Side-chain replacements in an antibody Fv designed against DsrB

The target is protein DsrB from Sodalis glossinidius, with this sequence: MKLHNRVTVKTDGGPRREGTILAVEEFSEGVMYLVSLDDYPTGIWFFNELSSPDGIFVEPVVGETQAK

Its site is a patch of strands and adjoining loops that mixes hydrophobic and acidic side chains. The binder is an antibody Fv, which starts as: VH: QVQLVQSGAEVKKPGASVKVSCKASGYTFTEYLIHWVRQAPGQGLEWMGYIYPSDGLTSYHQNFKDRVTMTRDTSISTAYMELSRLRSDDTAVYYCARFVFSVFKGYAMDIWGQGTTVTVSS VL: DIVMSQSPSSLSASVGDRVTITCKSSQSILFYHLKRNPLAWYQQKPGKSPKLLIYWADKLESGVPDRFSGSGSGTDFTLTISSLQPEDFATYYCQQAFIGITFGQGTKLEIK

Backbone model:
Amino acid sequence: MKLHNRVTVKTDGGPRREGTILAVEEFSEGVMYLVSLDDYPTGIWFFNELSSPDGIFVEPVVGETQAK
Amino acid sequence: QVQLVQSGAEVKKPGASVKVSCKASGYTFTEYLIHWVRQAPGQGLEWMGYIYPSDGLTSYHQNFKDRVTMTRDTSISTAYMELSRLRSDDTAVYYCARFVFSVFKGYAMDIWGQGTTVTVSS
Amino acid sequence: DIVMSQSPSSLSASVGDRVTITCKSSQSILFYHLKRNPLAWYQQKPGKSPKLLIYWADKLESGVPDRFSGSGSGTDFTLTISSLQPEDFATYYCQQAFIGITFGQGTKLEIK
């Protein structure tokens, strides 16, 4: 997932929400994404853990790929 | 050296529009947000919105979204803010500011333009 | 909008004093995943543009004197000037970047 990609994010108890990646920062344990949402125009930081399926918060929208 | 240089002062009548320019130098223009912030005489800072120069994405504060347009020209590293249907209470100094949005480099408006005074009077 | 309330609105102090300015947000501004607060402090002198002092609530901007420091988390934030200098008279603003941008109303610091 790259800068400007459309993504969905895992919310606390609600449905997944669509947003746009504003920033990507890589760490040894995973990737931090700044994701713009309609009600959070300056973005929220979400962390995807490399080694934990339950730690994946940001996913591509259907039809979006990592190759882009 | 990193700087933002804004266009000169403007005097306008109610109902007109104003377009303020903000030329960036000394850094990669497309890598940072440009925010627009205004300050009425004797008042605090009021956020108007931002543009992301890399793709032209904008976000406007609700108070301005019907009257403001933010654009950029990446070929000359310049951002623009246009405010239409001006009123006397739009009299203010208008600033552009570079916003850093990085975990390690910063998360704030680290470079500000010198400000552009817009006066709206009959 | 998140309301940012500063206290006091103005104060007078002498050179060498320790000064504390507070900023309170109407809701938590903590990025849960990052464990950081998108809270900045700015200094503005008359006729000049604002100048960044502090970002991420407690990180000192390059070139800013270390007598300035920031602290706080969630809703309550503090700017401290450990030993006030004559050049520190100014208006100080806090600013959140959690939901859009909101500035506090400002604190005017006057030197006696």
């Amino acid at each position: 997932m790259k800068l400007h990609n459309r993504v969905t994010v895992k919310t606390d108890g609600g449905p997944r929400r669509e947003g746009t990646i504003l920033a990507v920062e890589e760490f040894s344990e995973g990737v931090m994404y700044l994701v713009s949402l309609d009600d959070y125009p300056t973005g929220i930081w979400f962390f995807n853990e490399l080694s934990s399926p339950d730690g994946i918060f940001v996913e591509p929208v259907v039809g979006e790929t990592q190759a882009k | 050296q990193v700087q933002l240089v804004q266009s000169g002062a403007e005097v306008k009548k109610p109902g007109a529009s104003v377009k303020v320019s903000c030329k960036a130098s000394g850094y990669t223009f497309t890598e940072y947000l440009i925010h627009w912030v205004r300050q009425a005489p004797g008042q605090g800072l009021e956020w108007m919105g931002y543009i992301y120069p890399s793709d032209g994405l904008t976000s406007y504060h609700q108070n301005f979204k019907d009257r403001v347009t933010m654009t950029r020209d990446t070929s000359i590293s310049t951002a623009y803010m246009e405010l239409s249907r001006l009123r006397s209470d739009d009299t203010a100094v208008y600033y552009c500011a570079r916003f850093v949005f990085s975990v390690f480099k910063g998360y704030a408006m680290d470079i500000w333009g010198q400000g552009t005074t817009v006066t709206v009077s009959s | 909008d998140i309301v940012m309330s500063q206290s006091p609105s103005s104060l007078s102090a002498s050179v060498g004093d320790r000064v504390t300015i507070t900023c309170k947000s109407s809701q938590s501004i903590l990025f849960y995943h990052l464990k950081r607060n998108p809270l900045a402090w700015y200094q503005q002198k008359p006729g000049k543009s604002p100048k960044l002092l502090i970002y991420w609530a407690d990180k000192l901007e390059s070139g800013v004197p270390d007598r300035f420091s920031g602290s706080g988390s969630g809703t309550d934030f503090t700017l401290t000037i450990s030993s006030l200098q004559p050049e520190d008279f100014a208006t100080y603003y806090c600013q959140q970047a959690f939901i859009g941008i909101t500035f506090g109303q400002g604190t005017k610091l006057e030197i006696k």

Binder residues are marked HC for heavy chain or LC for light chain, and are numbered sequentially along each chain rather than by an antibody convention. Nothing here is measured: structures and outcomes alike are computed predictions. Each trial alters the working design, the best variant so far, and is compared with it.

Does LC Tyr32→Arg strengthen or weaken the complex with the target? It is predicted to weaken it greatly. The tyrosine has no lasting target contact, and the arginine variant cannot be placed reliably, so contacts do not explain the loss. The starting design stays.

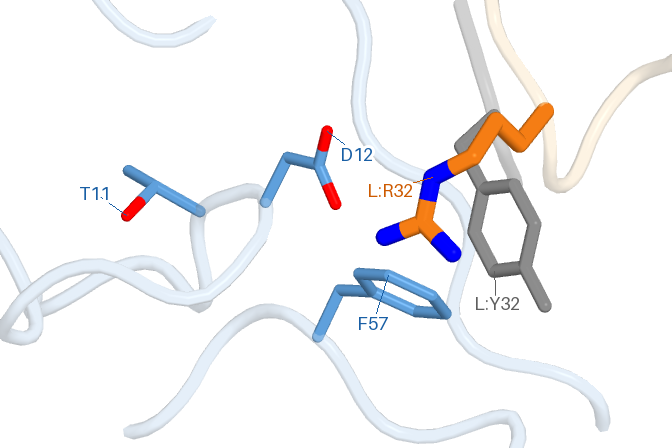
LC Tyr32→Arg, with the old binder laid onto the new pose, the old side chain gray, the new one orange, and target Thr11, Asp12 and Phe57 blue. The close-ups each come from a single predicted structure, whose polar contacts are dashed; the text follows the consensus of the predictions, so the two can differ.

Would HC Ser59→Met disrupt binding to the target? Yes, predicted binding is severely disrupted. The serine only grazes target Pro41, and with methionine no dependable arrangement emerges. There may be too little room for a longer side chain.

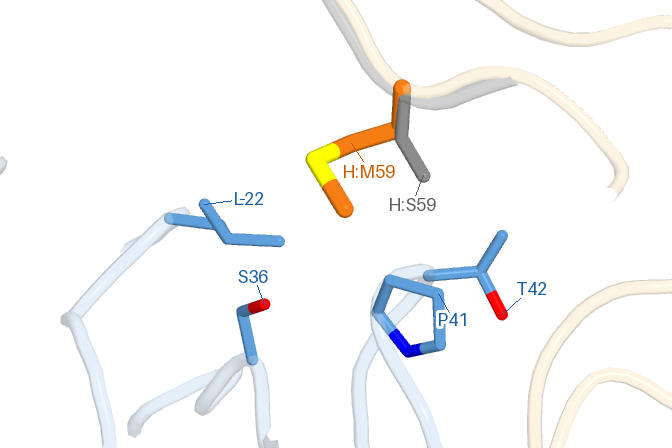
HC Ser59→Met, with the old binder laid onto the new pose, and target Leu22, Ser36, Pro41 and Thr42.

Is HC Phe104→Arg + LC Phe31→Asn + LC Ile99→Lys expected to increase affinity for the target? Yes, an increase is expected. HC Arg104 rests against target Phe27 as the phenylalanine did, and adds a salt bridge to target Glu25 and a hydrogen bond to the Glu26 backbone. LC Asn31 gives up target Ile44 but stays against Trp45 and bonds to its backbone. LC Lys99 keeps target Tyr40 and also reaches Asp39. Positive charge plausibly suits these acidic surroundings, though no replacement can be credited alone. All three enter the working design.

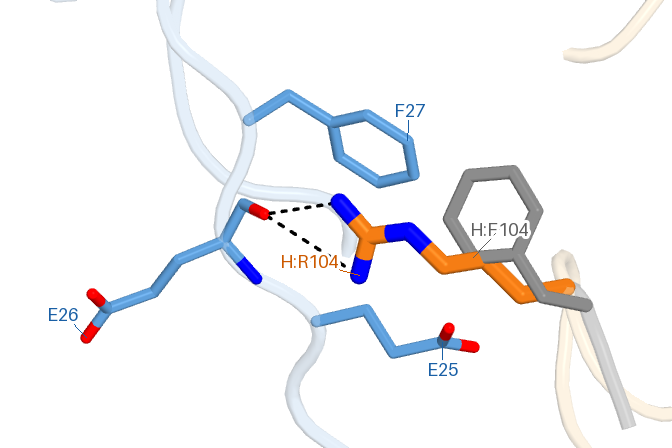
HC Phe104→Arg with target Glu25, Glu26 and Phe27.

Does HC Leu33→Tyr + LC Tyr32→Arg + LC Leu34→Ala strengthen or weaken the complex? It strengthens the modelled complex. Two previously idle positions engage: HC Tyr33 lies against target Leu22 and hydrogen-bonds to its backbone and to His4, while LC Arg32 forms a salt bridge with target Asp12. LC Ala34 keeps target Trp45 but loses Met32, and HC Tyr52 lets go of target Leu22. The same arginine fared badly alone, so its effect appears to depend on the rest of the binder. All three are carried forward.

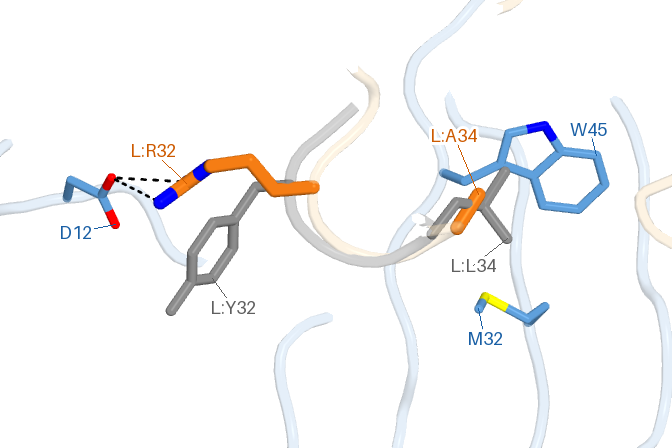
LC Leu34→Ala + LC Tyr32→Arg with target Asp12, Met32 and Trp45.

Would HC Tyr52→His + HC Leu57→Glu + HC Tyr107→Phe disrupt binding? Yes, computed binding suffers badly. HC His52 loses the tyrosine's hold on target Leu3 and His4, and HC Glu57 only skims target His4, where leucine sat snugly. HC Phe107 lacks the hydroxyl that bonded to the target Thr42 backbone. HC Tyr33 also loses its contacts, suggesting that the whole patch around target His4 loosens. None is kept.

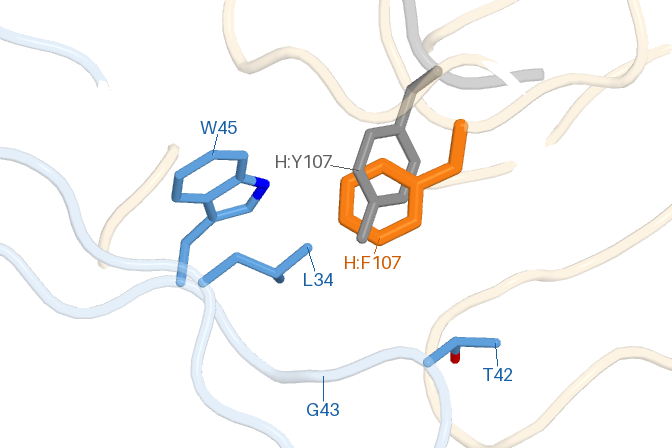
HC Tyr107→Phe with target Leu34, Thr42, Gly43 and Trp45.

Is LC His33→Val + LC Trp56→Met + LC Gly100→Thr expected to increase affinity? No; a large decrease is expected. LC His33 lies against target Trp45, Phe46, Phe47 and Phe57 and bonds to the Phe47 backbone. Valine, with no ring or polar group, gains target Met32 but loses Phe47 and Phe57. LC Thr100 trades glycine's backbone bond to target Thr42 for contact with Pro41, and LC Met56 loses a faint touch on target Trp45. The missing hydrogen bonds may contribute.

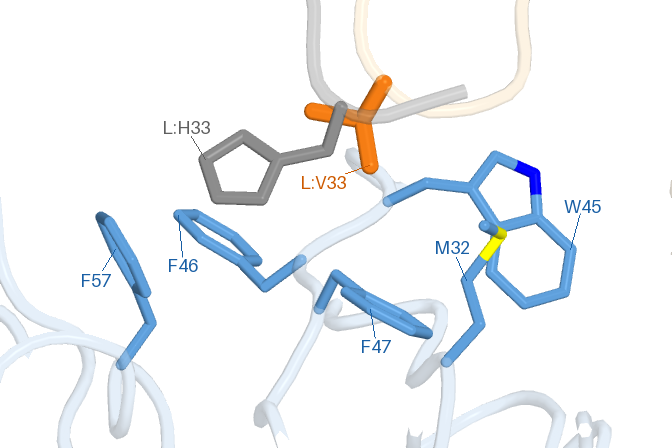
LC His33→Val with target Met32, Trp45, Phe46, Phe47 and Phe57.

Does HC Phe101→Met strengthen or weaken the complex? It is predicted to do neither. Methionine keeps target Leu34 and exchanges Thr42 for Leu22, so the ring seems dispensable. The working design is unchanged.

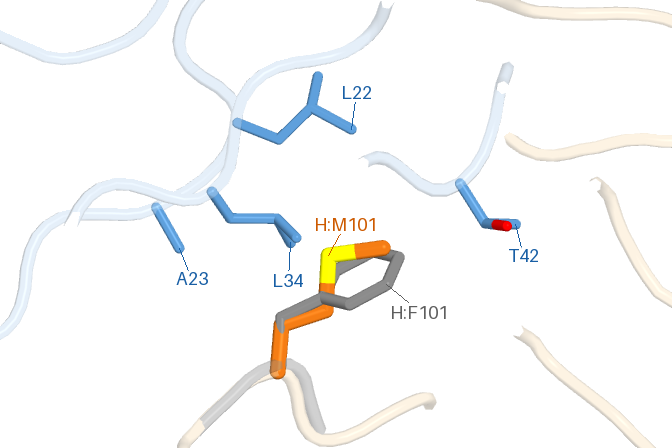
HC Phe101→Met with target Leu22, Ala23, Leu34 and Thr42.

Would HC Tyr52→His + LC His33→Phe + LC Ala34→Ile disrupt binding? Yes, a severe disruption is predicted. LC Phe33 retains much of the aromatic packing but loses target Phe47, and cannot make histidine's hydrogen bond. HC His52 keeps target His4 without Leu3, while LC Ile34 adds target Met32. Extra hydrophobic surface apparently does not compensate, although the blame cannot be divided.

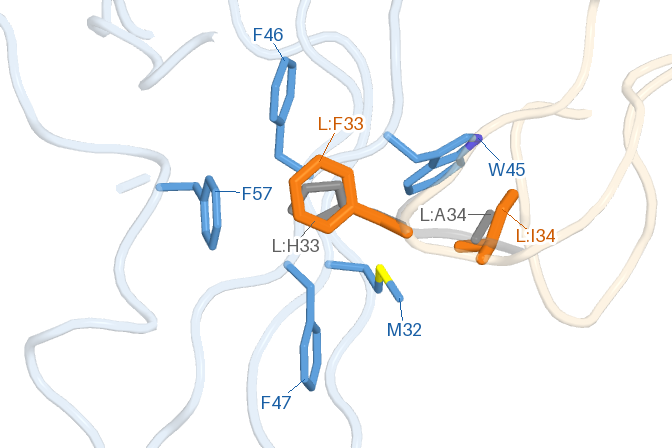
LC His33→Phe + LC Ala34→Ile with target Met32, Trp45, Phe46, Phe47 and Phe57.

Is HC Tyr52→Asp + LC Arg32→Tyr + LC Ala97→Leu expected to increase affinity? No; a decrease is expected. HC Asp52 hydrogen-bonds to target His4 but leaves Leu3, and LC Tyr32 forfeits the salt bridge to target Asp12. Either loss could matter. LC Leu97 keeps alanine's bond to target Thr42, which comes from the binder's backbone.

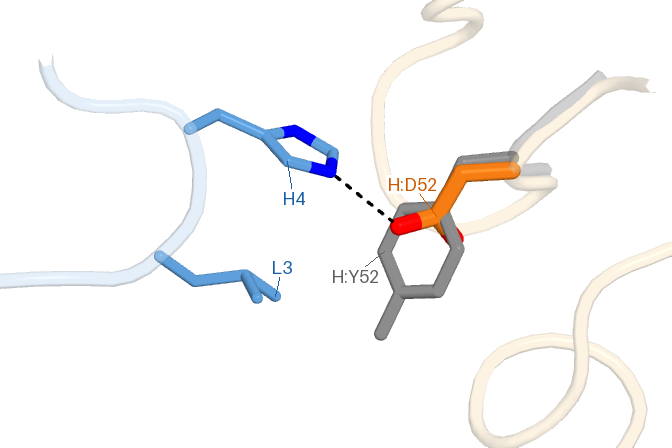
HC Tyr52→Asp with target Leu3 and His4.

Does HC Arg104→Trp strengthen or weaken the complex? It greatly weakens the predicted complex. Tryptophan still meets target Phe27, but the salt bridge and hydrogen bonds to Glu25 and Glu26 vanish. This lone replacement suggests that the acidic strand needs a charged, polar partner more than a large ring.

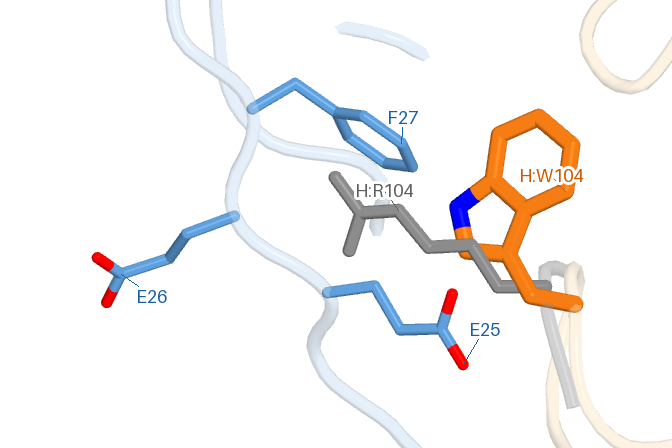
HC Arg104→Trp with target Glu25, Glu26 and Phe27.

Would HC Tyr52→His + HC Val103→Pro + LC Asn31→Tyr disrupt binding? Yes, modelled binding is badly disrupted. Beforehand, HC Tyr52 covers target Leu3 and His4, LC Asn31 meets target Trp45, and the HC Val103 backbone bonds to target Glu25. Proline has no backbone NH and restricts loop shape, which could break that bond, but the variant yields no trustworthy structure to check.

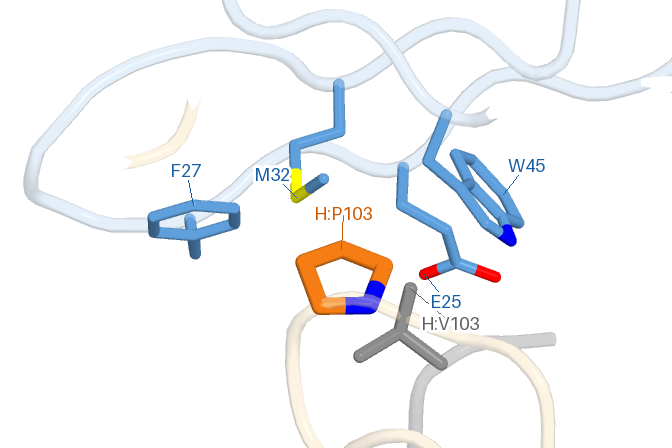
HC Val103→Pro with target Glu25, Phe27, Met32 and Trp45.

Is HC Phe101→Ala expected to increase affinity? Yes, a slight increase is expected. Phenylalanine presses on target Leu34 and Thr42, whereas alanine merely brushes Ala23, Leu34 and Trp45. The contacts do not explain the gain, though relief of crowding is possible. Alanine joins the working design.

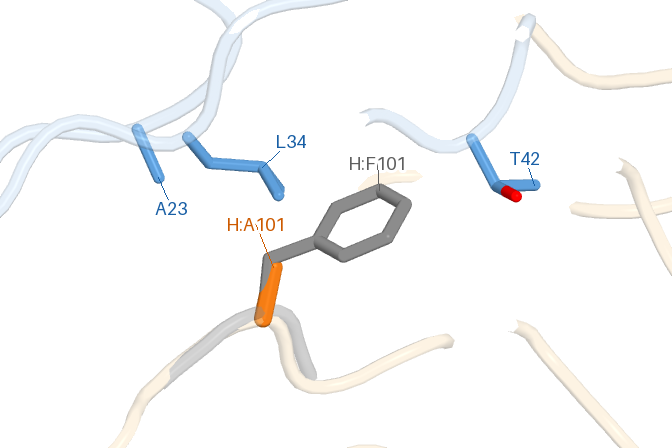
HC Phe101→Ala with target Ala23, Leu34 and Thr42.

Does HC Glu31→Lys + HC Tyr52→Phe + LC Gly100→Ser strengthen or weaken the complex? It does neither in the prediction. HC position 31 makes no regular target contact with either charge. HC Phe52 still covers target Leu3 and His4, suggesting that the ring matters more than the hydroxyl. LC Ser100 preserves the backbone bond to target Thr42 and adds contact with Pro41. The set is not adopted.

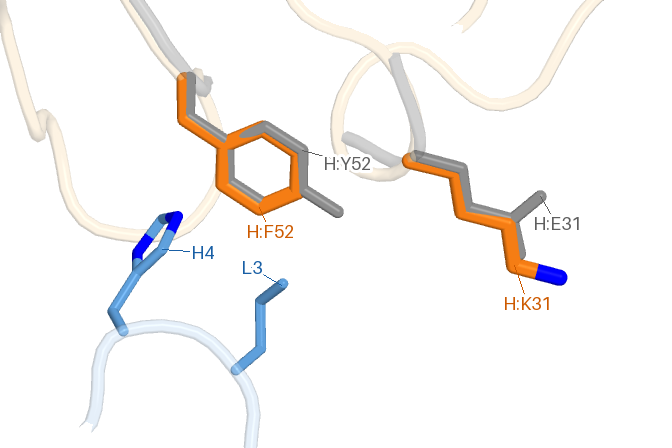
HC Tyr52→Phe + HC Glu31→Lys with target Leu3 and His4.

Would HC Ala101→Val + HC Val103→His + LC Lys99→Gly disrupt binding? No, predicted binding looks undisturbed. HC His103 keeps target Phe27 and the backbone bond to Glu25, exchanging Trp45 for Met32, while HC Val101 settles against target Ala23 and Trp45. LC Gly99 loses target Asp39 and Tyr40 but forms backbone bonds with Thr42 and Gly43. Gains and losses seem to cancel, and the working design stays.

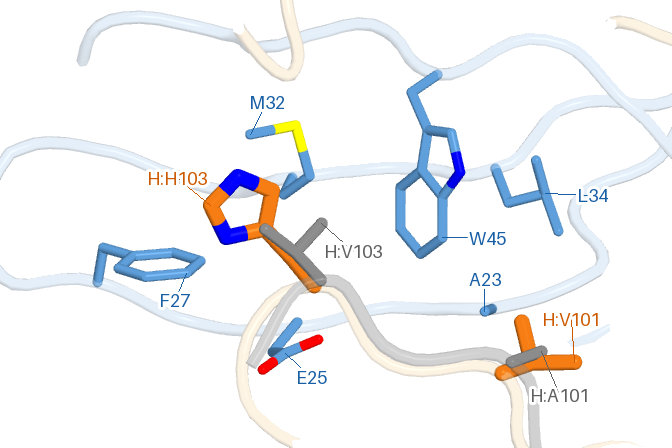
HC Val103→His + HC Ala101→Val with target Ala23, Glu25, Phe27, Met32 and Trp45.

Is HC Tyr107→Phe + LC Ala34→Val + LC Gly100→Ser expected to increase affinity? No; essentially no change is expected. HC Phe107 loses the bond to target Thr42 but remains against Leu34 and Trp45. LC Val34 adds target Met32, and LC Ser100 again holds target Thr42 and adds Pro41. The lost hydroxyl thus seems unlikely to explain the earlier setback involving HC Phe107 by itself. These replacements are left out.

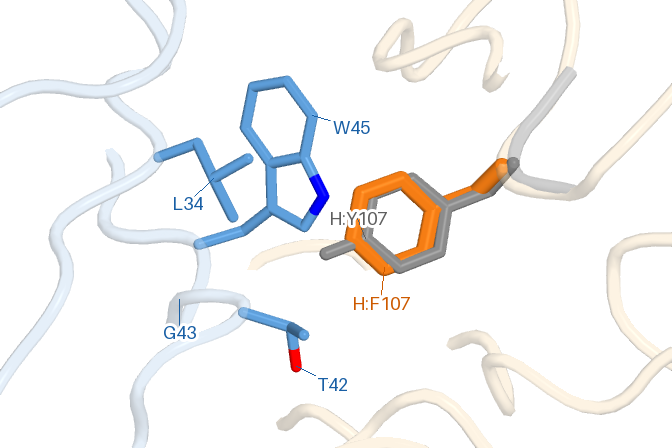
HC Tyr107→Phe with target Leu34, Thr42, Gly43 and Trp45.

Does HC His35→Asn + LC Phe98→His + LC Lys99→Tyr strengthen or weaken the complex? It sharply weakens the computed complex. LC Phe98 nestles against target Tyr40 and Ile44, which the more polar histidine scarcely reaches. LC Tyr99 keeps target Tyr40 but loses Asp39, and HC Asn35 loses a marginal contact with target Thr42. HC Arg104 also sheds hydrogen bonds and packing, so the damage may spread beyond the altered positions.

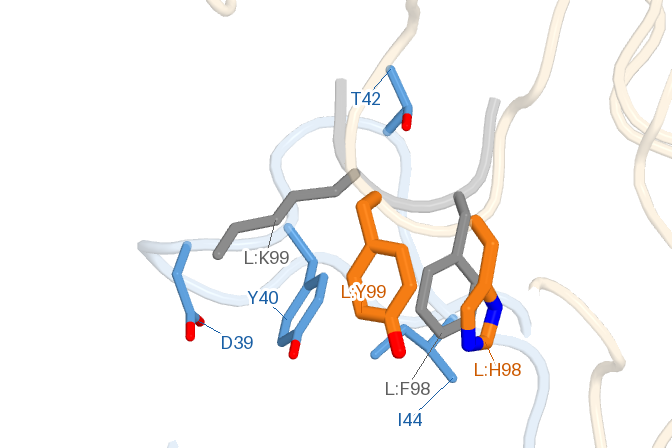
LC Phe98→His + LC Lys99→Tyr with target Asp39, Tyr40, Thr42 and Ile44.

The best design overall carries HC Leu33→Tyr + HC Phe101→Ala + HC Phe104→Arg + LC Phe31→Asn + LC Tyr32→Arg + LC Leu34→Ala + LC Ile99→Lys. It is predicted to bind far better than the start, with a confidently modelled interface. Its sequence is: VH: QVQLVQSGAEVKKPGASVKVSCKASGYTFTEYYIHWVRQAPGQGLEWMGYIYPSDGLTSYHQNFKDRVTMTRDTSISTAYMELSRLRSDDTAVYYCARFVASVRKGYAMDIWGQGTTVTVSS VL: DIVMSQSPSSLSASVGDRVTITCKSSQSILNRHAKRNPLAWYQQKPGKSPKLLIYWADKLESGVPDRFSGSGSGTDFTLTISSLQPEDFATYYCQQAFKGITFGQGTKLEIK

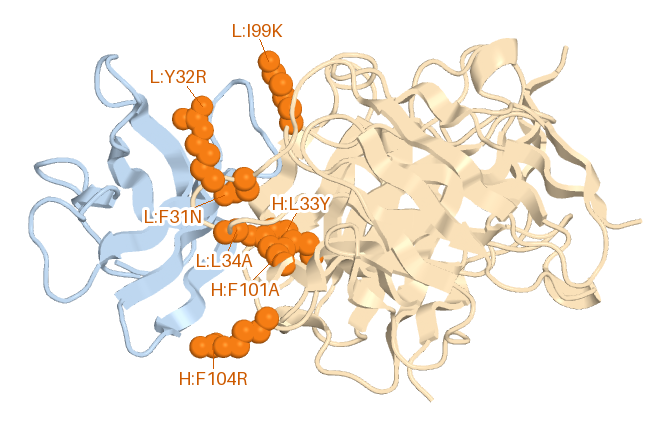
The whole final complex, with the target pale blue, the binder pale orange and side chains that differ from the start as orange spheres.

Against this target, the predictions favor positive side chains facing acidic ones. The clearest case is HC Arg104 at target Glu25. LC Arg32 at target Asp12 and LC Lys99 near target Asp39 are supported only in combinations.

They also favor rings matched to their surroundings: HC Tyr33 bonding to target His4 and Leu22, tyrosine or phenylalanine at HC 52 over target Leu3 and His4 and at HC 107 against target Leu34 and Trp45, LC Phe98 against target Tyr40 and Ile44, and LC His33 combining aromatic packing with a bond to the target Phe47 backbone. Small side chains suffice at HC 101, LC 34 and LC 100, and the backbone bonds from HC 103 to target Glu25 and from LC 100 to target Thr42 look worth preserving.

The predictions disfavor methionine at HC 59, tryptophan at HC 104, and LC Arg32 added alone to the starting design. Less certainly, because each comes with other replacements, they argue against histidine or aspartate at HC 52, proline at HC 103, and giving up LC His33 or LC Phe98.